# Nanobody design against a Maritimibacter STAS/SEC14 domain-containing protein

The target is a STAS/SEC14 domain-containing protein from Maritimibacter, possibly just one domain of it.

Target sequence: MIDTKLIGTTMTLTLDGVVEAQDVRATHEALETAFLGQSNLNLVVDMSDWTDMTEDAIHEDMALELKLLGKLGRIDRIALISDKNWIGAVANLFEPWLPGTEMCRFTTAARDEAQTWAMHKKDAA

Starting nanobody, numbered sequentially along the chain: QVQLVESGGGLVQAGGSLRLSCAASGSSISDSFVGWYRQAPGKQRELVAAIIGRHMKVYADSVKGRFTLSRDNAKNTVYLQMNSLKPEDTAVYYCNVDDRDTYWGQGTQVTVSS

Predicted structure:
Amino acid sequence: MIDTKLIGTTMTLTLDGVVEAQDVRATHEALETAFLGQSNLNLVVDMSDWTDMTEDAIHEDMALELKLLGKLGRIDRIALISDKNWIGAVANLFEPWLPGTEMCRFTTAARDEAQTWAMHKKDAA
Amino acid sequence: QVQLVESGGGLVQAGGSLRLSCAASGSSISDSFVGWYRQAPGKQRELVAAIIGRHMKVYADSVKGRFTLSRDNAKNTVYLQMNSLKPEDTAVYYCNVDDRDTYWGQGTQVTVSS
Repeated sequence: MIDTKLIGTTMTLTLDGVVEAQDVRATHEALETAFLGQSNLNLVVDMSDWTDMTEDAIHEDMALELKLLGKLGRIDRIALISDKNWIGAVANLFEPWLPGTEMCRFTTAARDEAQTWAMHKKDAA
Repeated sequence: QVQLVESGGGLVQAGGSLRLSCAASGSSISDSFVGWYRQAPGKQRELVAAIIGRHMKVYADSVKGRFTLSRDNAKNTVYLQMNSLKPEDTAVYYCNVDDRDTYWGQGTQVTVSS
């Protein structure tokens, strides 16, 4: 399951249990809708209760679709919330897809810090 | 506690193939992060491929399309099939299981000659 909540320019994605294909499609729709109202977004991805993805969910390939639509470059910051040690290593694999995006990992104890960090505009004074 | 044994490394000519194995004992790794890292002389260890949970597989761009992960849960083993090998793939390859605790194998040498 993925719950989405948009506040200003920051969308929080909360992953819970097994992510299914309909969760990925619904998340993609929420992002497209948010992009109608905002030129750029920040993401907070809470992976603390995430356990797995179905094969059908993996095949939805939302990142490729966003890239083809020119939307992937409109993400300024991604805060990743997880206590898993491997999250940083995996996030580093995706840096070439996200050359203008800042990514930072936070523990579950730092959820408020993750939200505050993600809301900071790179060009704001 | 988990112990990891890598095997399948060796010397191969460019364009060749190798299959690495990471056999785990002590606990099941069927729900764990299992990653293959490599370290070339003078370089930092880098993640090249990983299985996350039961189905999700991620690859570094430098190996995508050439390397393929698979898992045999009955043998508690993860495989890395490495095809179309290049000299820049030369490194020590390490299996990593990362859950609440972090486990590493001792590494297996892969050498790709031109």

Every structure and effect on binding described here comes from computation, and none has been measured.

## Step 1: R54→Q and D98→L

In the starting design, our first reference, binder R54 in CDR2 makes a salt bridge and a backbone hydrogen bond with target D52. Binder D98 in CDR3 rests against target W86 and hydrogen-bonds to its backbone. What happens with R54→Q and D98→L?

Result: The pair is predicted to weaken binding greatly, and no reliable pose emerges. Glutamine cannot form the salt bridge, and leucine's side chain cannot hydrogen-bond, so either loss could be responsible.

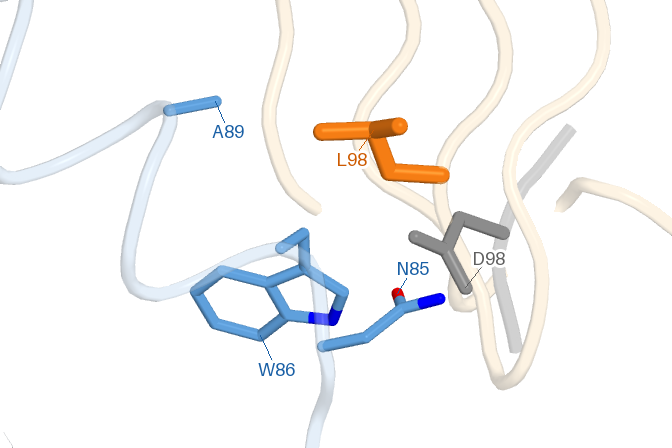
D98→L near target N85, W86 and A89, with the old side chain gray, the new one orange and target residues blue. Throughout, dashed lines are the polar contacts of just the one model drawn; the discussion ignores those that don't recur across predictions.

## Step 2: I52→L and D98→F

Binder I52 in CDR2 touches target W50, W86 and V90, while binder D98 bonds to the target W86 backbone. How do I52→L and D98→F fare?

Result: Predicted binding is much weaker, with no dependable placement. Position 98 again loses its polar group, though the altered branching at 52 may also matter.

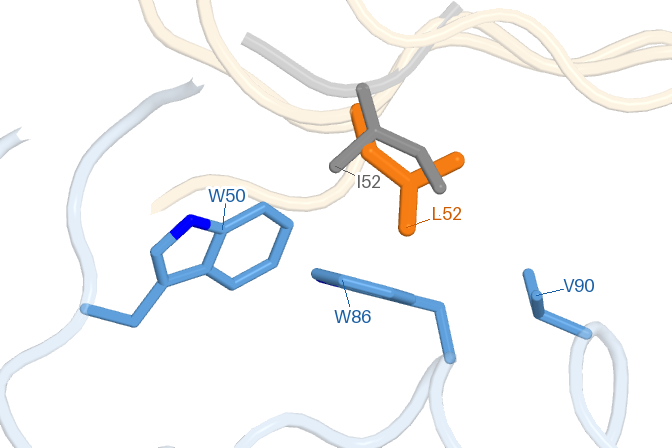
I52→L laid onto the reference pose, with target W50, W86 and V90.

## Step 3: F33→Y

Binder F33 in CDR1 lies against W86 and V90 on a target helix. What does the extra hydroxyl of F33→Y do?

Result: Predicted binding is about the same, so the reference stays. Y33 keeps target W86 but loses V90, and binder M56 gains target I58. The retained aromatic ring probably preserves the important packing.

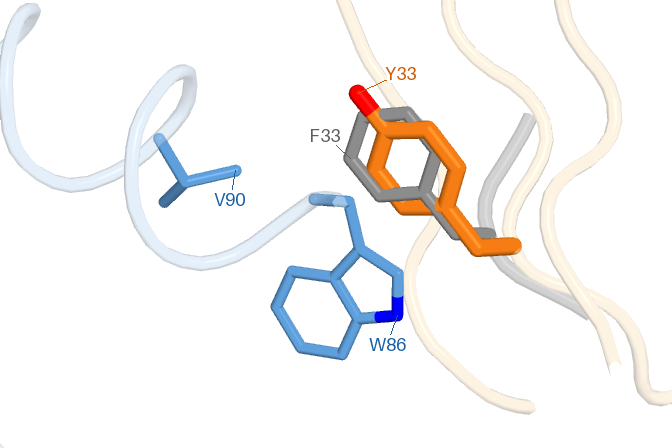
F33→Y beside target W86 and V90.

## Step 4: G53→K and V58→P

In CDR2, binder G53 only grazes target D52, and binder V58 meets target V90 and L93. What follows from G53→K with V58→P?

Result: Little change in binding is predicted, and neither edit is kept. K53 lies along target W50, T51 and D52, bonding to the T51 backbone, while P58 keeps only L93. Binder M56 gains target M53 and I58, but binder I52 leaves target W50 and binder R54 loses its backbone bond. Gains and losses may cancel.

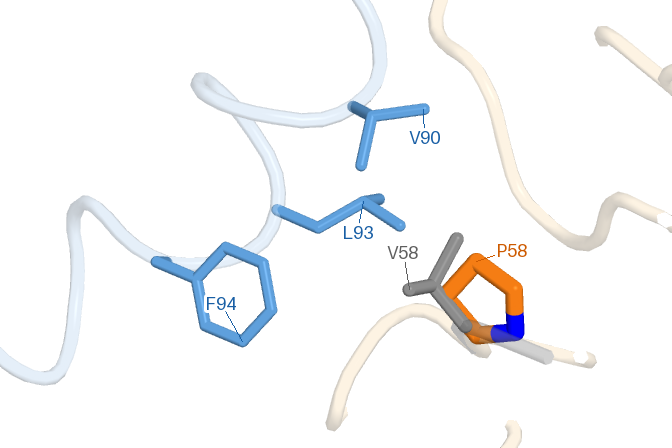
V58→P near target V90, L93 and F94.

## Step 5: F33→E and I52→V

Binder F33 and I52 both cover target W86 and V90, and I52 also reaches target W50. What is the effect of F33→E with I52→V?

Result: These edits are predicted to weaken binding severely, leaving the pose uncertain. A charge facing a hydrophobic surface and a shorter neighbor could each disrupt the packing.

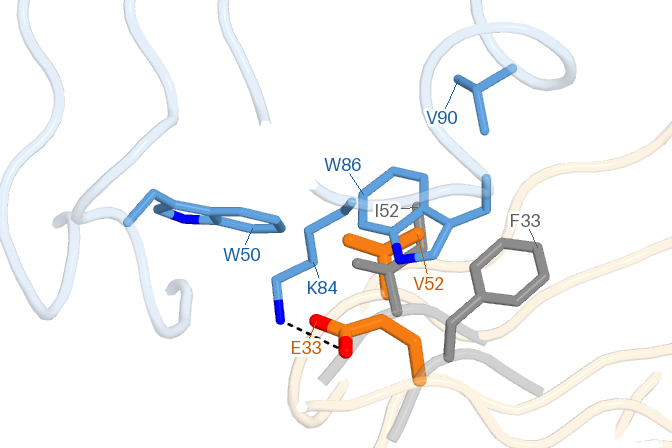
I52→V and F33→E with target W50, K84, W86 and V90.

## Step 6: R54→G and Y59→D

Binder R54 pairs with target D52, and binder Y59 in CDR2 just brushes target L93. How does binding respond to R54→G and Y59→D?

Result: It is predicted to weaken. G54 hardly reaches target D52 and D59 stays marginal, although binder M56 gains target M53 and I58. The lost bonds to D52 are a plausible cause, but the edit at 59 may contribute.

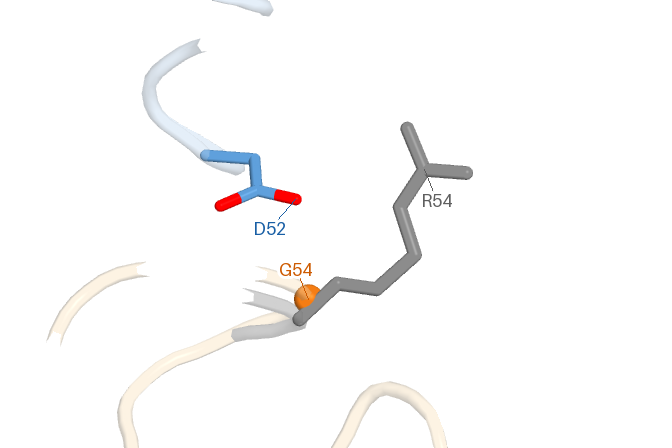
R54→G beside target D52.

## Step 7: D98→G

Binder D98 both touches target W86 and bonds to its backbone. What happens when D98→G alone removes the side chain?

Result: A large weakening of binding is predicted, and the complex has no trustworthy pose. This side chain appears to be an anchor, which could also account for steps 1 and 2.

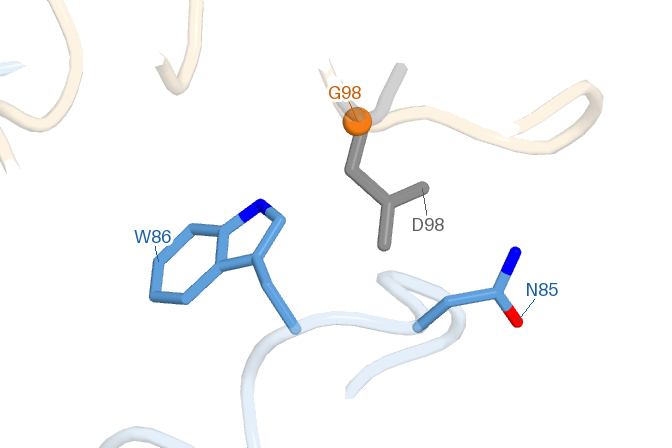
D98→G laid onto the reference pose, with target N85 and W86.

## Step 8: D98→E

Binder D98 meets target W86 where a loop runs into a helix. What does D98→E, the same charge with one more carbon, do here?

Result: The edit is predicted to strengthen binding, and this design becomes the reference. E98 contacts both target N85 and W86 and hydrogen-bonds to both backbones, though binder V58 loses target V90. The added reach probably positions the carboxylate to accept bonds from two backbone NH groups.

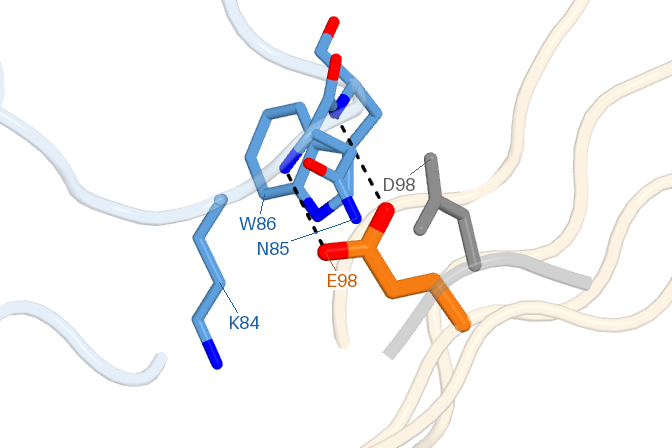
D98→E with target K84, N85 and W86.

## Step 9: R54→Y and T102→E

Binder R54 holds target D52 by a salt bridge and a backbone bond. Binder T102 in CDR3 hydrogen-bonds to target N85. How do R54→Y and T102→E compare?

Result: Predicted binding is essentially unchanged, and the reference stands. Y54 retains the backbone bond, E102 barely reaches target N85, and binder D99 gains a backbone bond to target K84. The salt bridge seems dispensable, at least in this combination.

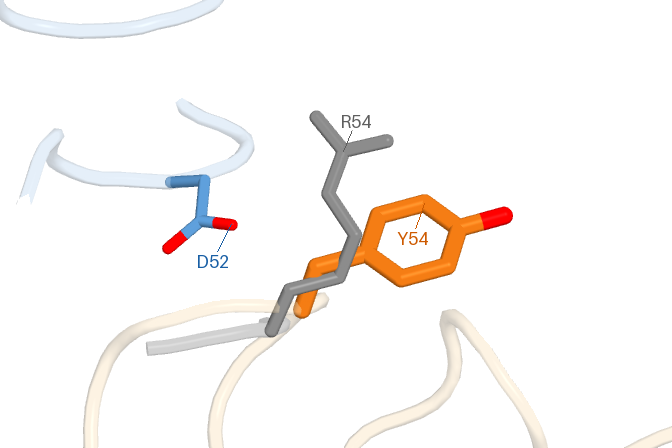
R54→Y beside target D52.

## Step 10: F33→V

Binder F33 spans target W86 and V90. What comes of the smaller, still hydrophobic side chain in F33→V?

Result: This edit is predicted to weaken binding sharply, and no convincing pose is found. Valine probably cannot fill the space left by the ring.

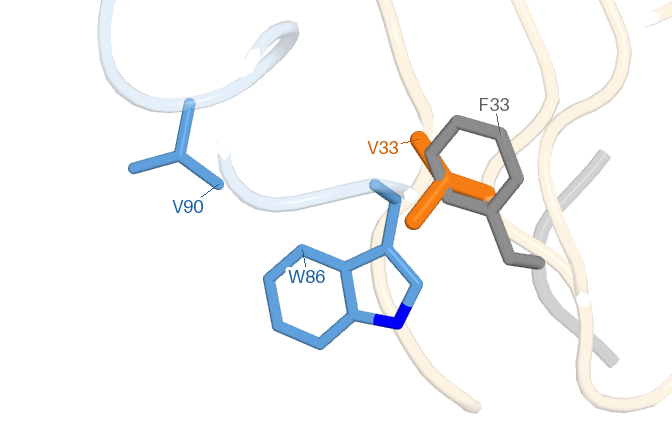
F33→V beside target W86 and V90.

## Step 11: M56→L and T102→E

Binder M56 in CDR2 sits against target W50 and I58, and binder T102 bonds to target N85. What do M56→L and T102→E do together?

Result: They are predicted to strengthen binding, and both join E98 in the new reference. L56 keeps the same two partners, E102 rests against target N85 in place of the hydrogen bond, and binder R54 now packs against target D52. The less flexible leucine may suit this hydrophobic spot, but neither edit is tested alone.

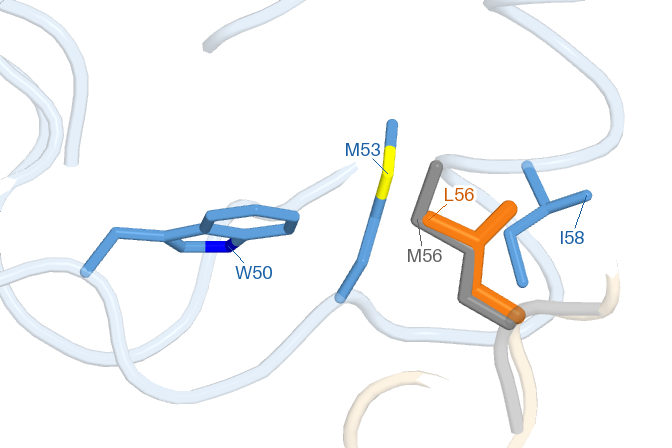
M56→L with target W50, M53 and I58.

## Step 12: F33→L and Y59→F

Binder F33 covers target W86 and V90, whereas binder Y59 scarcely meets target L93. What happens with F33→L and Y59→F?

Result: Binding is predicted to become far weaker, without a reliable pose. Given step 10, the missing ring at 33 is the likelier cause, though Y59→F cannot be excluded.

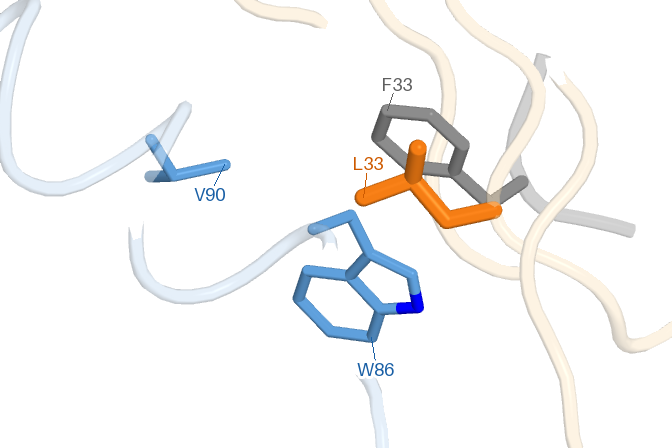
F33→L beside target W86 and V90.

## Step 13: S30→E and S32→K

Binder S30 and S32 in CDR1 have no consistent contact with the target. What is the effect of adding charges through S30→E and S32→K?

Result: Predicted binding hardly moves, and the edits are dropped. Neither new side chain engages the target steadily, probably because both face solvent.

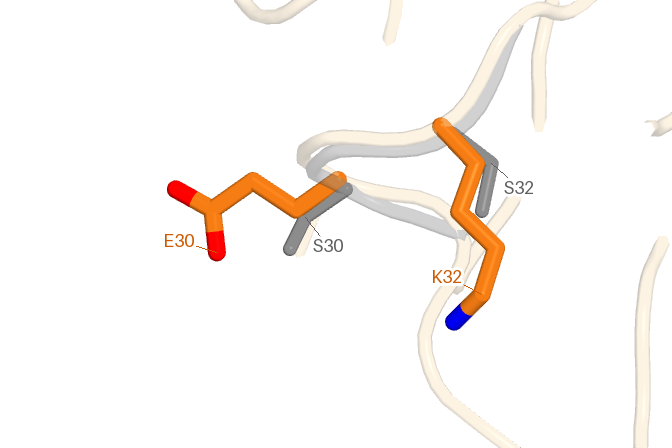
S30→E and S32→K, with no target residue close enough to draw.

## Step 14: F33→I

Binder F33 presents a flat ring to target W86 and V90. How does the branched side chain of F33→I perform?

Result: Much weaker binding is predicted, and the pose is unresolved. Hydrophobicity alone seems insufficient, since only tyrosine has matched phenylalanine.

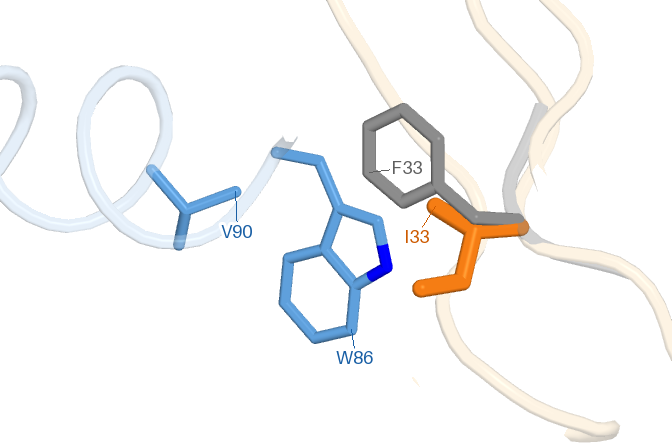
F33→I laid onto the reference pose, with target W86 and V90.

## Step 15: G53→N

Binder G53 lightly touches T51 and D52 in a target loop. What does a small polar side chain, G53→N, change?

Result: It is predicted to weaken binding. N53 contacts target D52, but binder R54 loses its packing and backbone bond there, and binder L56 loses target W50. A side chain at 53 may displace its neighbors, as lysine also seemed to do in step 4, where new contacts perhaps compensated.

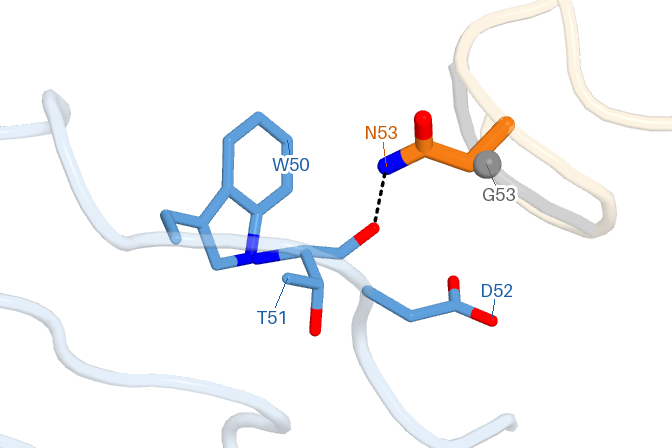
G53→N with target W50, T51 and D52.

## Step 16: F33→V

Binder F33 still rests on target W86 and V90. How does F33→V fare now that the reference carries L56 and E102?

Result: Once more it is predicted to weaken binding greatly, with no dependable pose. The two newer residues apparently cannot make up for the ring.

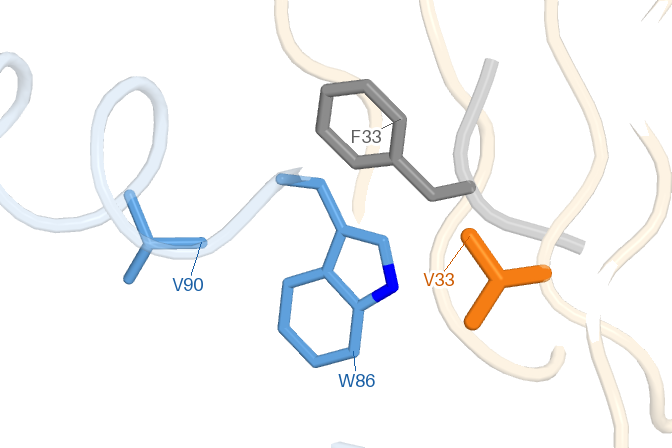
F33→V in the updated reference, beside target W86 and V90.

## Step 17: R54→L and Y59→N

Binder R54 packs against target D52 and bonds to it through the binder backbone, while binder Y59 grazes target L93. What follows from R54→L and Y59→N?

Result: The pair is predicted to weaken binding. L54 and N59 keep the same contacts, so these do not explain the decline. Step 6 also changed both positions, leaving their roles unseparated.

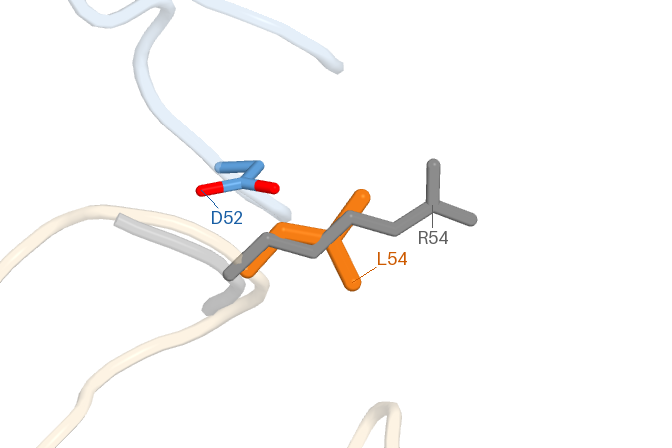
R54→L beside target D52.

## Step 18: G53→E

Binder G53 sits at the edge of target T51 and D52. What happens when G53→E places an acid there?

Result: Predicted binding weakens substantially. E53 touches target W50, but binder L56 loses that contact and binder R54 loses its backbone bond. Crowding plus repulsion from target D52 could explain why glutamate fares worse than asparagine or the lysine-containing pair.

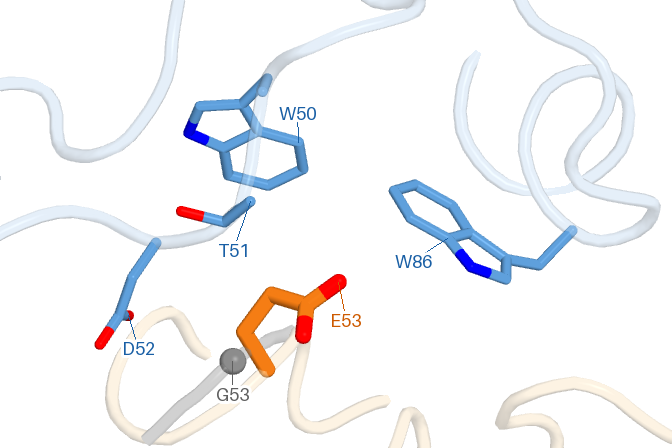
G53→E with target W50, T51, D52 and W86.

## Step 19: L56→Q

Binder L56 nestles against target W50 and I58. How does the polar side chain of L56→Q do there?

Result: It is predicted to weaken binding markedly. Q56 only skims target M53 and I58, and binder R54 loses its packing and backbone bond with target D52, although binder E102 gains a hydrogen bond to target N85. A hydrophobic residue at 56 probably helps hold CDR2 in place.

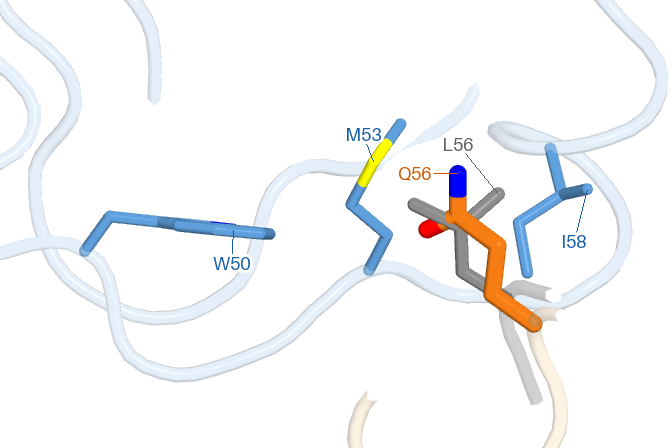
L56→Q with target W50, M53 and I58.

## The final design

The best design is the reference from step 11, carrying M56→L, D98→E and T102→E. It is predicted to bind far more strongly than the start, with a confidently modelled interface.

Final sequence: QVQLVESGGGLVQAGGSLRLSCAASGSSISDSFVGWYRQAPGKQRELVAAIIGRHLKVYADSVKGRFTLSRDNAKNTVYLQMNSLKPEDTAVYYCNVEDRDEYWGQGTQVTVSS

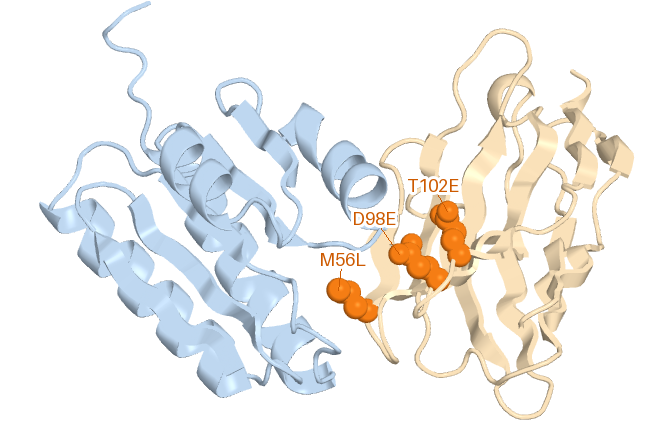
The final complex, with the target pale blue, the binder pale orange and side chains that differ from the start as orange spheres.

## What this target wants from a binder

The predictions favor an aromatic ring, phenylalanine or tyrosine, at binder 33 against target W86. They also favor an acid at binder 98, with glutamate ahead of aspartate, to bond with the backbone of target N85 and W86. Binder 56 does best with a hydrophobic side chain against target W50 and I58, and leucine is present in the best design, alongside glutamate at binder 102.

Binder I52 covers target W50, W86 and V90, and G53 appears to leave room for binder R54 to bond through its backbone to target D52. Binder Y37, L47 and V58 extend the packing across target A89, V90 and L93, while binder H55 meets target E55 and binder D61 bonds to target W97. None of these except G53 is edited alone, so their preferences are less certain.

The predictions argue against non-aromatic residues at binder 33, losing the acid at 98, glutamine at 56, and asparagine or especially glutamate at 53. Added charges at binder 30 and 32 bring no predicted benefit.